# Editing an antibody Fv against ThiS

The starting design is an antibody Fv that lays its heavy and light chain loops against ThiS, a bacterial sulfur carrier protein. Both the structures and the verdicts on binding come from computation, not from experiment.

Target: MSFDVATGTIAVRVNGEAREVPAGSTVADLARILDLPDAGVAIAVDDDVVPAARWAKVSLRADAQVDVLTAVQGG

Starting design: VH: QVQLVQSEAEVKKPGSSVKVSCKASGGTSDYYEISWVRQAPGQGLEWMGGIISDSGIANYAQKFQGRVTITADKSTSTAYMELSSLRSEDTAVYYCARRDFNYYDERSRSFQYWGQGTLVTVSS VL: DIQMTQSPSSLSASVGDRVTITCRASQSIKRRLNWYQQKPGKAPKLLIYAASNLESGVPSRFSGSGSGTDFTLTISSLQPEDFATYYCQQFFRLRATFGQGTKVEIK

Backbone model:
Amino acid sequence: MSFDVATGTIAVRVNGEAREVPAGSTVADLARILDLPDAGVAIAVDDDVVPAARWAKVSLRADAQVDVLTAVQGG
Amino acid sequence: QVQLVQSEAEVKKPGSSVKVSCKASGGTSDYYEISWVRQAPGQGLEWMGGIISDSGIANYAQKFQGRVTITADKSTSTAYMELSSLRSEDTAVYYCARRDFNYYDERSRSFQYWGQGTLVTVSS
Amino acid sequence: DIQMTQSPSSLSASVGDRVTITCRASQSIKRRLNWYQQKPGKAPKLLIYAASNLESGVPSRFSGSGSGTDFTLTISSLQPEDFATYYCQQFFRLRATFGQGTKVEIK
Repeated sequence: MSFDVATGTIAVRVNGEAREVPAGSTVADLARILDLPDAGVAIAVDDDVVPAARWAKVSLRADAQVDVLTAVQGG
Repeated sequence: QVQLVQSEAEVKKPGSSVKVSCKASGGTSDYYEISWVRQAPGQGLEWMGGIISDSGIANYAQKFQGRVTITADKSTSTAYMELSSLRSEDTAVYYCARRDFNYYDERSRSFQYWGQGTLVTVSS
Repeated sequence: DIQMTQSPSSLSASVGDRVTITCRASQSIKRRLNWYQQKPGKAPKLLIYAASNLESGVPSRFSGSGSGTDFTLTISSLQPEDFATYYCQQFFRLRATFGQGTKVEIK
């Protein structure tokens, strides 16, 4: 029996549900993991909307609150 | 300085719709949300929803889901709130309010700028 | 949605009094609470953000405190221009909720 200690991951919440991502993940990395479309999407981190031009520059922290809005889902 | 100027007061019949406008001026306005907050006579403030200026994506309070539509026209810097199937209890002053996004700034979760309000009266 | 309960609903006080208004959230909102002042016929005005930070231009007699579920707005020495209704407001997951308001009347 082997134990793998999870290293290099953090937990965030995406639309209220817990999700593990690699430590150091950016908003751009999360958008790729979630397979989000290129348009009609807004992403907020702790209620502060991050424009798409900034997704690659904004790193996620453990326990970040992420909300993903789409034109279909957000109205 | 950011200013929000709203359309004039309206009188509406039950069952009809109203569309209130909110024109933003004076800001550098890269990334912000316009929210709509109403206040019935003698009552408190009630958040209805908001729209993200850049993407045009709207978010609604559960109470108003299905009756309210929030839109924006980037070319005129104007946001709109339309409320359908009006009832007498929808008589209220409707405010627009703005919050600017500023990465991890706690002030971003507050409404810093407010319109003057638009009175909508629903009477038979 | 998170419910916000203010107390009291109204109060009367004299100029110079210390006034305390409380706000309780139905679940923890950390420090994600704002206070607004609204004078009759006017739009609300931001006073305090993130529980305790004064907005620019707000007199220092106003202060806010609290975290989690219990929050307080204090006016250390009430002035005639402080006649108004005060609202707490939380913002979580792109949704806002206001308390029902506290009307402060000056004798």

H: marks the binder's heavy chain and L: its light chain, each numbered sequentially. Residues without a prefix belong to the target.

CDR-H3 and the light chain gather around the acidic loop D46, D47 and D48. L:R32 forms salt bridges with D46 and D47, H:R99 and H:R109 hydrogen-bond to the loop's backbone, and L:R93 pairs with D67. Nearby, H:F101 rests on D48 and V49, and H:Y103 on V58. H:I57 covers a mostly nonpolar patch of G40, V41, A42, L69 and T70.

Each round edits the working design, the best so far, and is compared with it.

## H:S55A + H:Y104G

What happens when CDR-H2 loses a hydroxyl and CDR-H3 an aromatic side chain?

The pair ranks higher and becomes the working design. H:S55 only grazes A42, while alanine brushes V41 too, and position 104 lightly touches D48 before and after. A methyl may suit those nonpolar neighbours, and glycine may relax the loop, but such faint contacts explain little and neither edit can claim the credit.

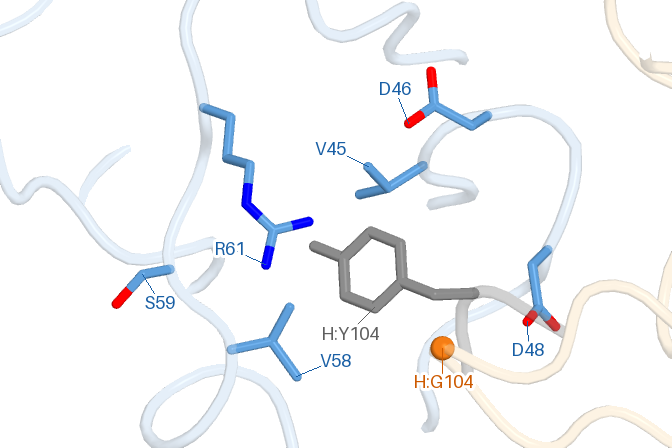
H:Y104G near D46, D48 and V58, with the old side chain gray, the new one orange and target residues blue. Throughout, dashed lines are the polar contacts of just the one model drawn; the text counts only contacts that most of the models share.

## H:A55G + H:Y103W

How does the design respond to glycine in CDR-H2 and a larger ring in CDR-H3?

It ranks lower. H:G55 keeps no steady hold on the target. H:Y103 lies against V45, D48, V50 and V58, whereas tryptophan reaches R54 but gives up V45, V58 and the backbone hydrogen bond to D48. The larger ring may fit poorly among the valines, though either edit could be responsible.

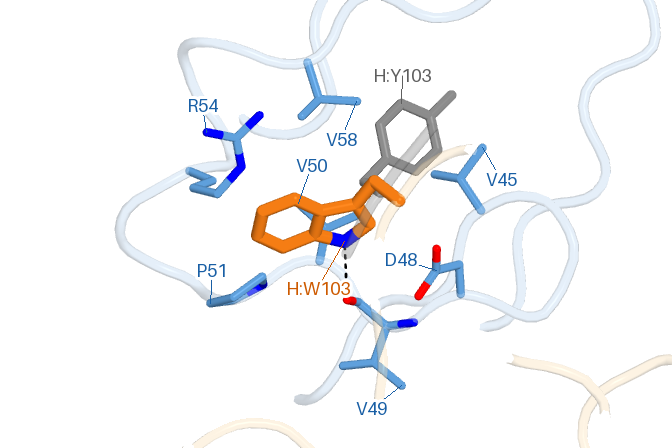
H:Y103W among V45, D48, V50, R54 and V58.

## L:R93V

What follows if a CDR-L3 arginine becomes valine?

The ranking is about level, so the working design stays. Arginine's salt bridge with D67 and its contacts with N15 disappear, but the backbone hydrogen bond to D47 survives. H:G104, H:R109 and L:R32 gain hydrogen bonds to the acidic loop while H:R99 loses its own, which may even things out.

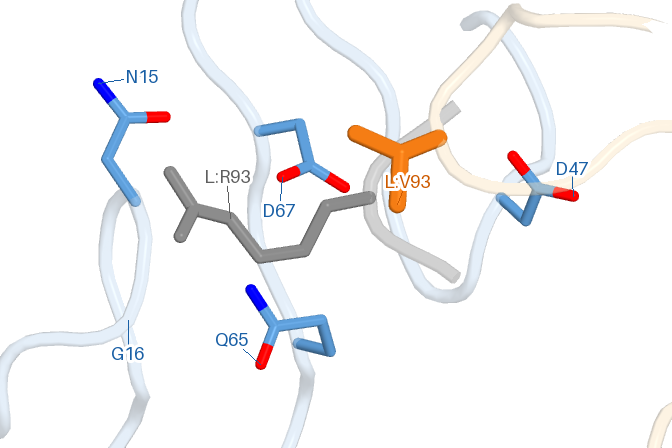
L:R93V beside N15, D47 and D67.

## L:R93T

And what does threonine do in the same place?

This design ranks far lower. Threonine sheds the same side-chain contacts and also the backbone bond to D47, which it now only skims. H:R99, H:Y103 and H:R109 each lose a hydrogen bond to the acidic loop, although others form. Since valine has nearly the same shape, a disturbed backbone fit is a likelier cause than the missing charge.

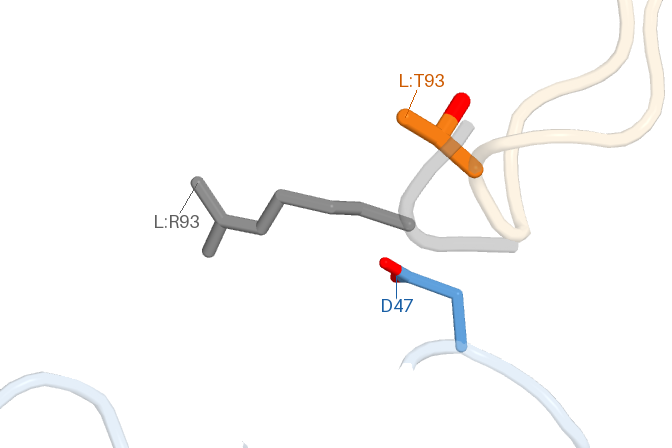
L:R93T near D47, with the old binder laid onto the new pose.

## H:Y31L + L:F91L

How do leucines fare in place of aromatics in CDR-H1 and CDR-L3?

Together they rank lower. H:L31 keeps the tyrosine's contact with P51 and adds V49, while L:L91 sits against D47 as phenylalanine does. Flat rings may support these loops better, but the contacts do not account for the drop.

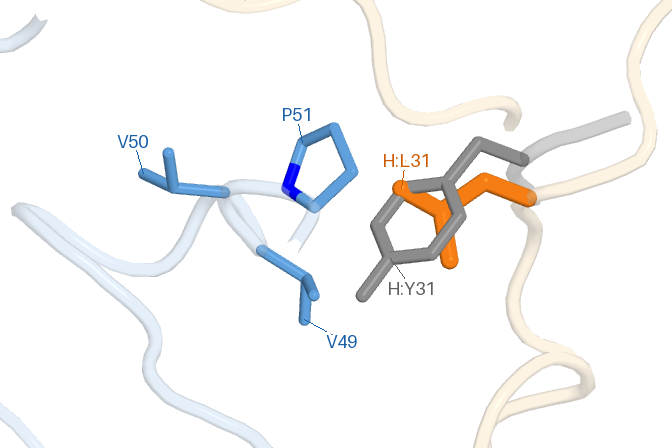
H:Y31L beside V49, V50 and P51.

## H:I57F

What comes of putting an aromatic ring at this CDR-H2 position?

A lower ranking results. In the working design, isoleucine covers V41, A42, L69, T70 and A71. Phenylalanine keeps all but V41, and L:R32 stops pressing against D46. The ring is suitably nonpolar, so its shape is the more probable problem.

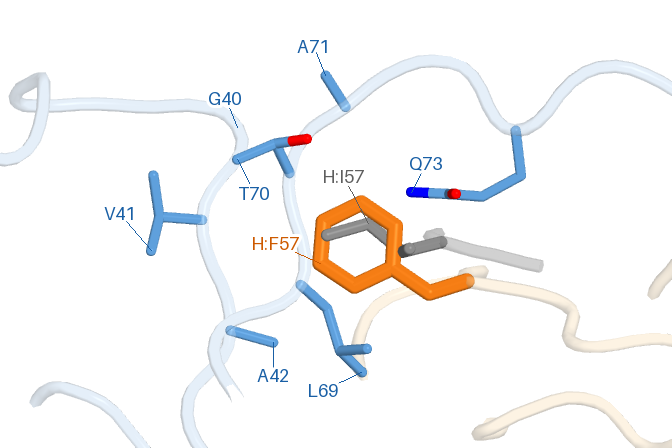
H:I57F over V41, A42, L69, T70 and A71.

## H:I57Y + H:N102R

What about tyrosine there, with an added positive charge in CDR-H3?

The combination ranks about the same and is not kept. Tyrosine holds only L69 and T70, and H:R102, like the asparagine, merely brushes D48. The pose shifts, bringing H:Y31 onto A52 and H:A55 onto V41. This reseating may offset the thinner contact at position 57, so it says little about tyrosine alone.

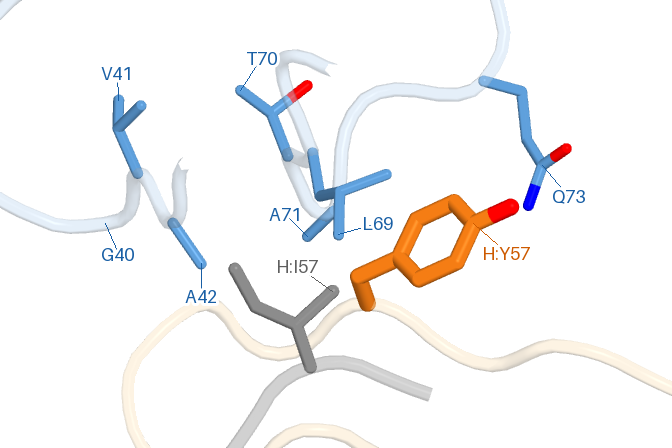
H:I57Y near V41, A42, L69 and T70.

## H:F101L

How does the design take leucine for the phenylalanine in CDR-H3?

Its rank is essentially unchanged, and phenylalanine stays. Leucine lets go of D48 but still rests on V49, while H:G104 gains a backbone hydrogen bond to D48 and H:Y103 loses one. A medium-sized nonpolar side chain appears sufficient for covering this valine.

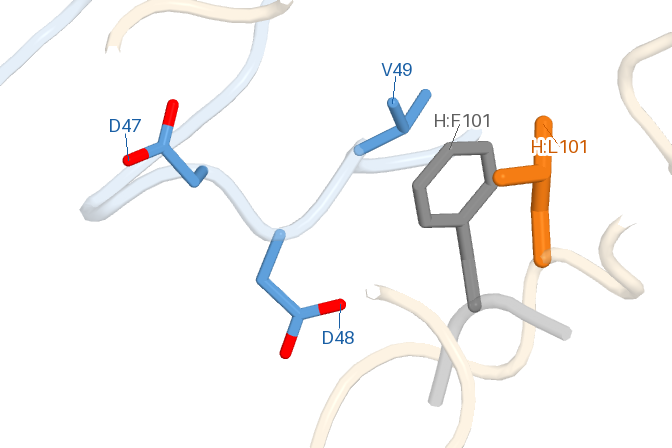
H:F101L next to D48 and V49.

## H:I57L + H:R99Y

What results from leucine in CDR-H2 together with tyrosine at the base of CDR-H3?

The design ranks lower. Leucine retains L69, T70 and A71 but leaves V41 and A42. H:R99 donates a hydrogen bond to the backbone of D47, whereas tyrosine makes no lasting contact, and L:R32 loses its salt bridge with D46. Both regions give up contacts, so the blame cannot be assigned to one edit.

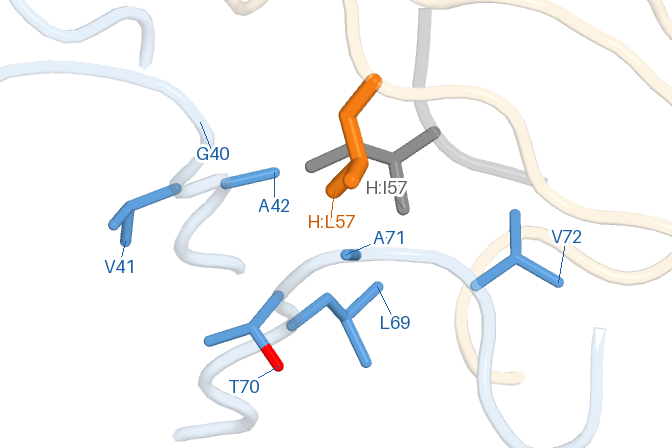
H:I57L over V41, A42, L69, T70 and A71.

## L:F92L

What changes when this CDR-L3 ring becomes leucine?

The design ranks neither higher nor lower, and the edit is set aside. Phenylalanine only skims D47 and Q65 here, and leucine skims D47 alone. Hydrogen bonds around the acidic loop reshuffle, but the side chain itself seems too peripheral to matter much.

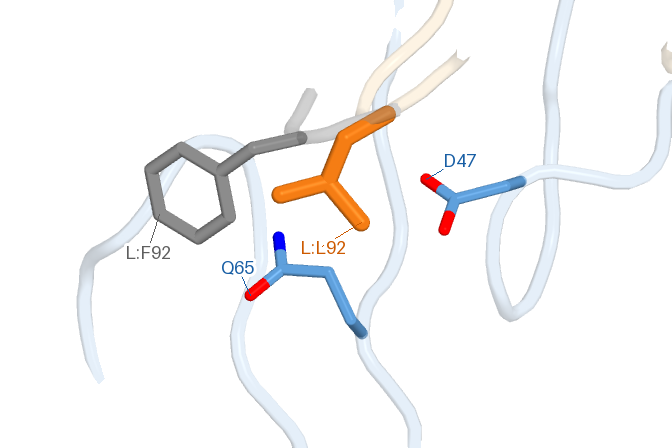
L:F92L near D47 and Q65.

## H:F101W

Where does tryptophan at this CDR-H3 position leave the design?

It ranks below the working design. Like leucine, tryptophan keeps V49 and loses D48, and H:Y103 again loses V45 and its backbone bond to D48. With such similar contacts the difference is hard to explain, though the larger ring may strain the loop without covering any new target residue.

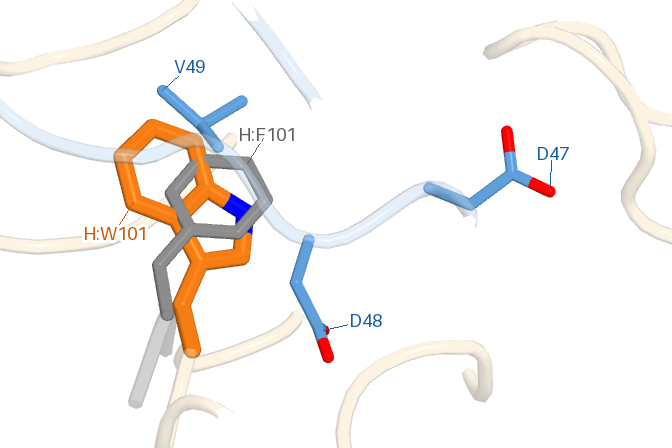
H:F101W beside D47, D48 and V49.

## H:I57V

What is the effect of removing one carbon from the CDR-H2 isoleucine?

The edit ranks higher and joins the working design. Valine keeps V41, L69, T70 and A71, trading A42 for G40. Around it, H:I52 settles on A42, H:A55 on V41 and H:N59 on L69. The shorter side chain plausibly lets the whole loop lie closer, outweighing lost contacts of H:Y103 with D48 and L:L94 with D47.

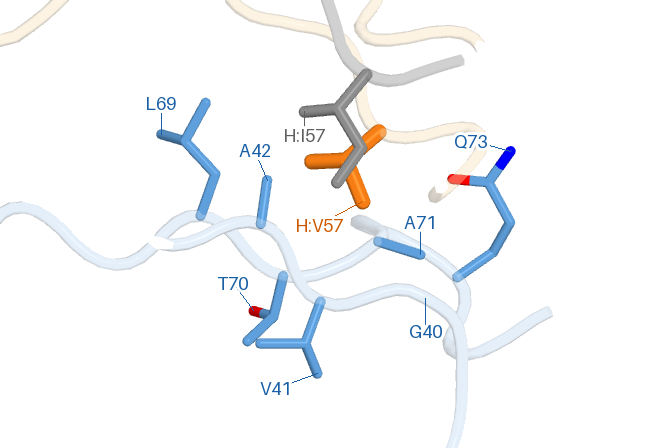
H:I57V over G40, V41, L69, T70 and A71.

## H:Y103D

How does an acidic residue do in place of the CDR-H3 tyrosine?

Aspartate ranks lower. It forms a salt bridge with R54 and a backbone hydrogen bond to D48, but abandons V45, V50 and V58 and puts its negative charge close to that of D48. Lost nonpolar contact and repulsion probably cost more than the ion pair returns.

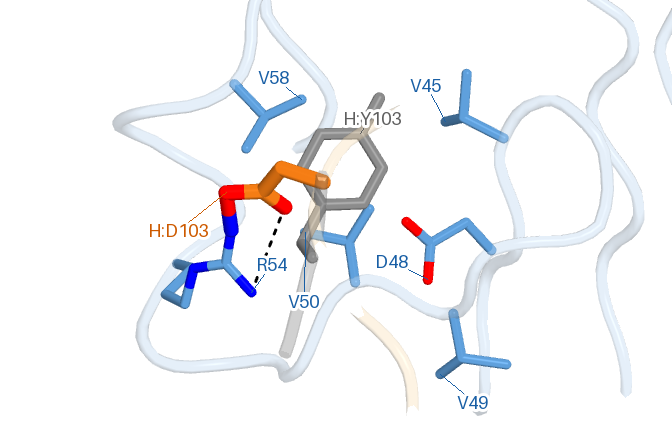
H:Y103D among V45, D48, V50, R54 and V58.

## L:R32Y

What happens if the CDR-L1 arginine becomes tyrosine?

The ranking holds about steady, and the edit is not carried forward. The salt bridges with D46 and D47 vanish, leaving only a light touch on D46. These ion pairs apparently add little to predicted binding, perhaps because water solvates the charges nearly as well.

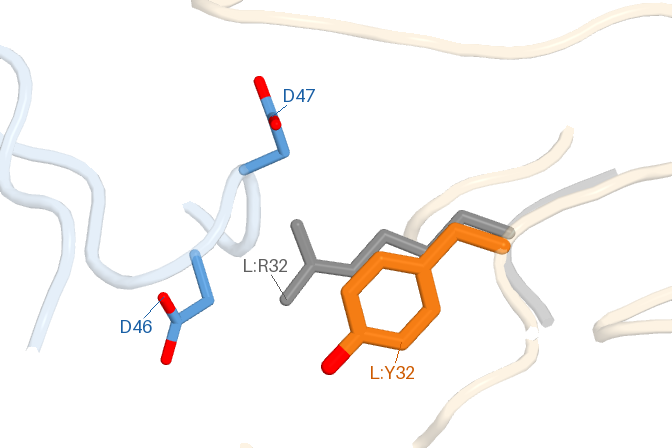
L:R32Y beside D46 and D47.

## H:Y103F + L:R93A

How does the design fare without the CDR-H3 tyrosine's hydroxyl and with alanine in CDR-L3?

This pair ranks lower. Phenylalanine stays on V50 and V58 but loses V45 and D48. L:A93 keeps the backbone bond to D47 while dropping N15 and D67. Valine's earlier showing at L:93 casts some suspicion on the missing hydroxyl, but neither edit is tested alone.

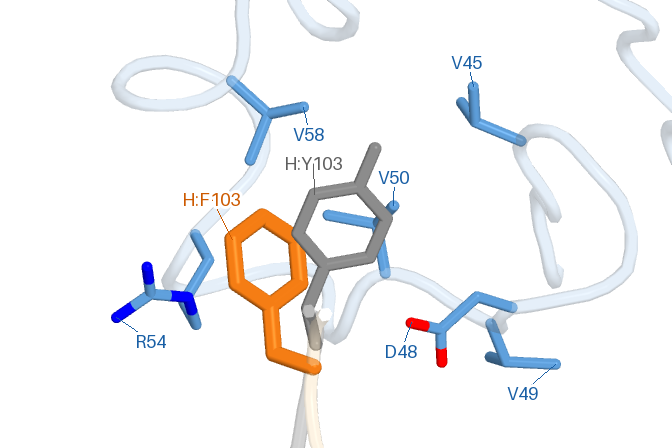
H:Y103F among V45, D48, V50 and V58.

## L:R32I

What does isoleucine do in place of the CDR-L1 arginine?

It ranks higher and enters the working design. The salt bridges with D46 and D47 give way to isoleucine resting against D47. H:R109 gains a salt bridge with D48 and a hydrogen bond to the backbone of D47, and L:F92 settles on Q65, though a few other contacts fade. Tyrosine also removes the charge without a gain, so isoleucine's compact fit is the likelier advantage.

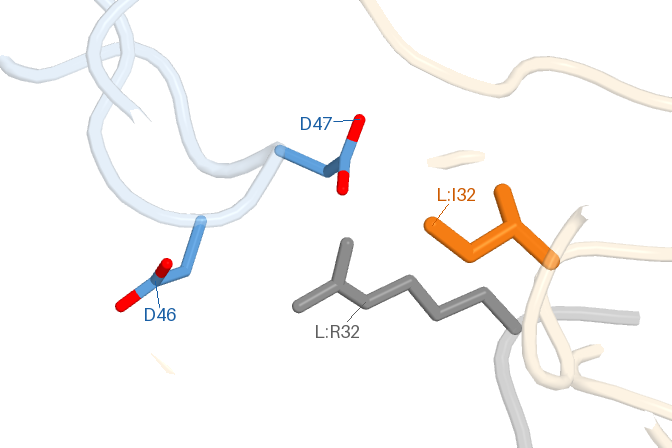
L:R32I beside D46 and D47.

## H:F101S

What follows when the CDR-H3 phenylalanine becomes serine?

The result ranks lower. Phenylalanine covers V49, which the small, polar serine hardly reaches. L:L94 picks up V49 but leaves L69. Taken with leucine and tryptophan, this suggests the position needs nonpolar bulk within a limited size range.

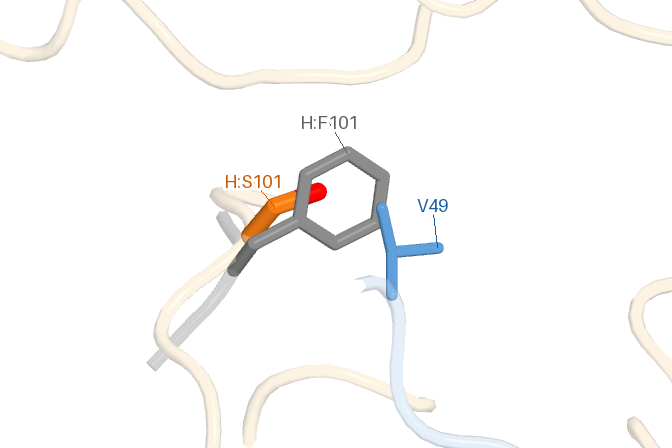
H:F101S next to V49.

## L:F92V

How does valine compare with phenylalanine at this CDR-L3 position?

The two rank about equally, so phenylalanine remains. The ring now rests on Q65, whereas valine only brushes D47. L:K30 gains a salt bridge with D47 as H:R109 loses its own with D48. As with leucine, the position appears tolerant of a smaller nonpolar residue.

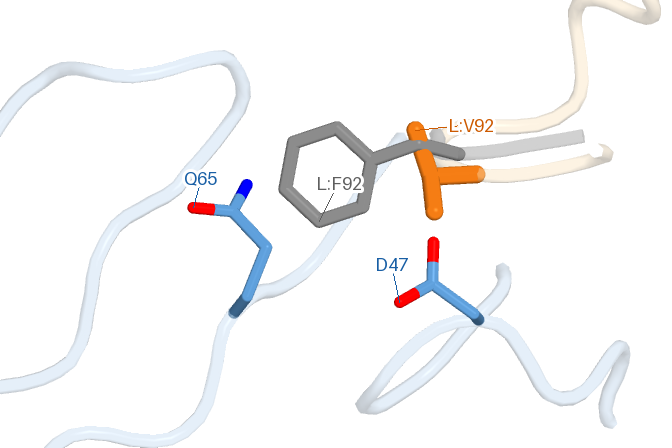
L:F92V near D47 and Q65.

## The resulting design

The best design carries H:S55A + H:Y104G + H:I57V + L:R32I. It ranks far higher than the start, and its interface is predicted with confidence.

Final design: VH: QVQLVQSEAEVKKPGSSVKVSCKASGGTSDYYEISWVRQAPGQGLEWMGGIISDAGVANYAQKFQGRVTITADKSTSTAYMELSSLRSEDTAVYYCARRDFNYGDERSRSFQYWGQGTLVTVSS VL: DIQMTQSPSSLSASVGDRVTITCRASQSIKRILNWYQQKPGKAPKLLIYAASNLESGVPSRFSGSGSGTDFTLTISSLQPEDFATYYCQQFFRLRATFGQGTKVEIK

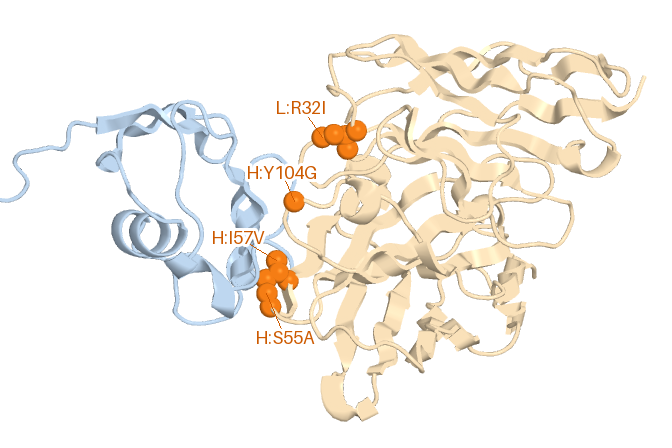
The whole final complex, with the target pale blue, the binder pale orange and side chains that differ from the start as orange spheres.

## What ThiS wants from a binder

On the patch from G40 to A42 and L69 to A71, the predictions favor a compact nonpolar residue, valine at H:57, flanked by H:I52, H:A55 and H:N59. Larger replacements bring no gain. V49 is best covered by phenylalanine or leucine at H:101, and V50 and V58 by tyrosine at H:103, where every design with a replacement ranks lower.

Around the acidic loop, the predictions favor backbone hydrogen bonds and close fit over simply matching charges. H:G104, H:R109 and the backbone of L:93 supply those bonds, while L:32 does better as isoleucine than as arginine. L:L94 covers A44 and L69, and L:92 tolerates smaller nonpolar side chains. The modelled choices to avoid are aspartate at H:103, serine or tryptophan at H:101, phenylalanine at H:57 and, above all, threonine at L:93.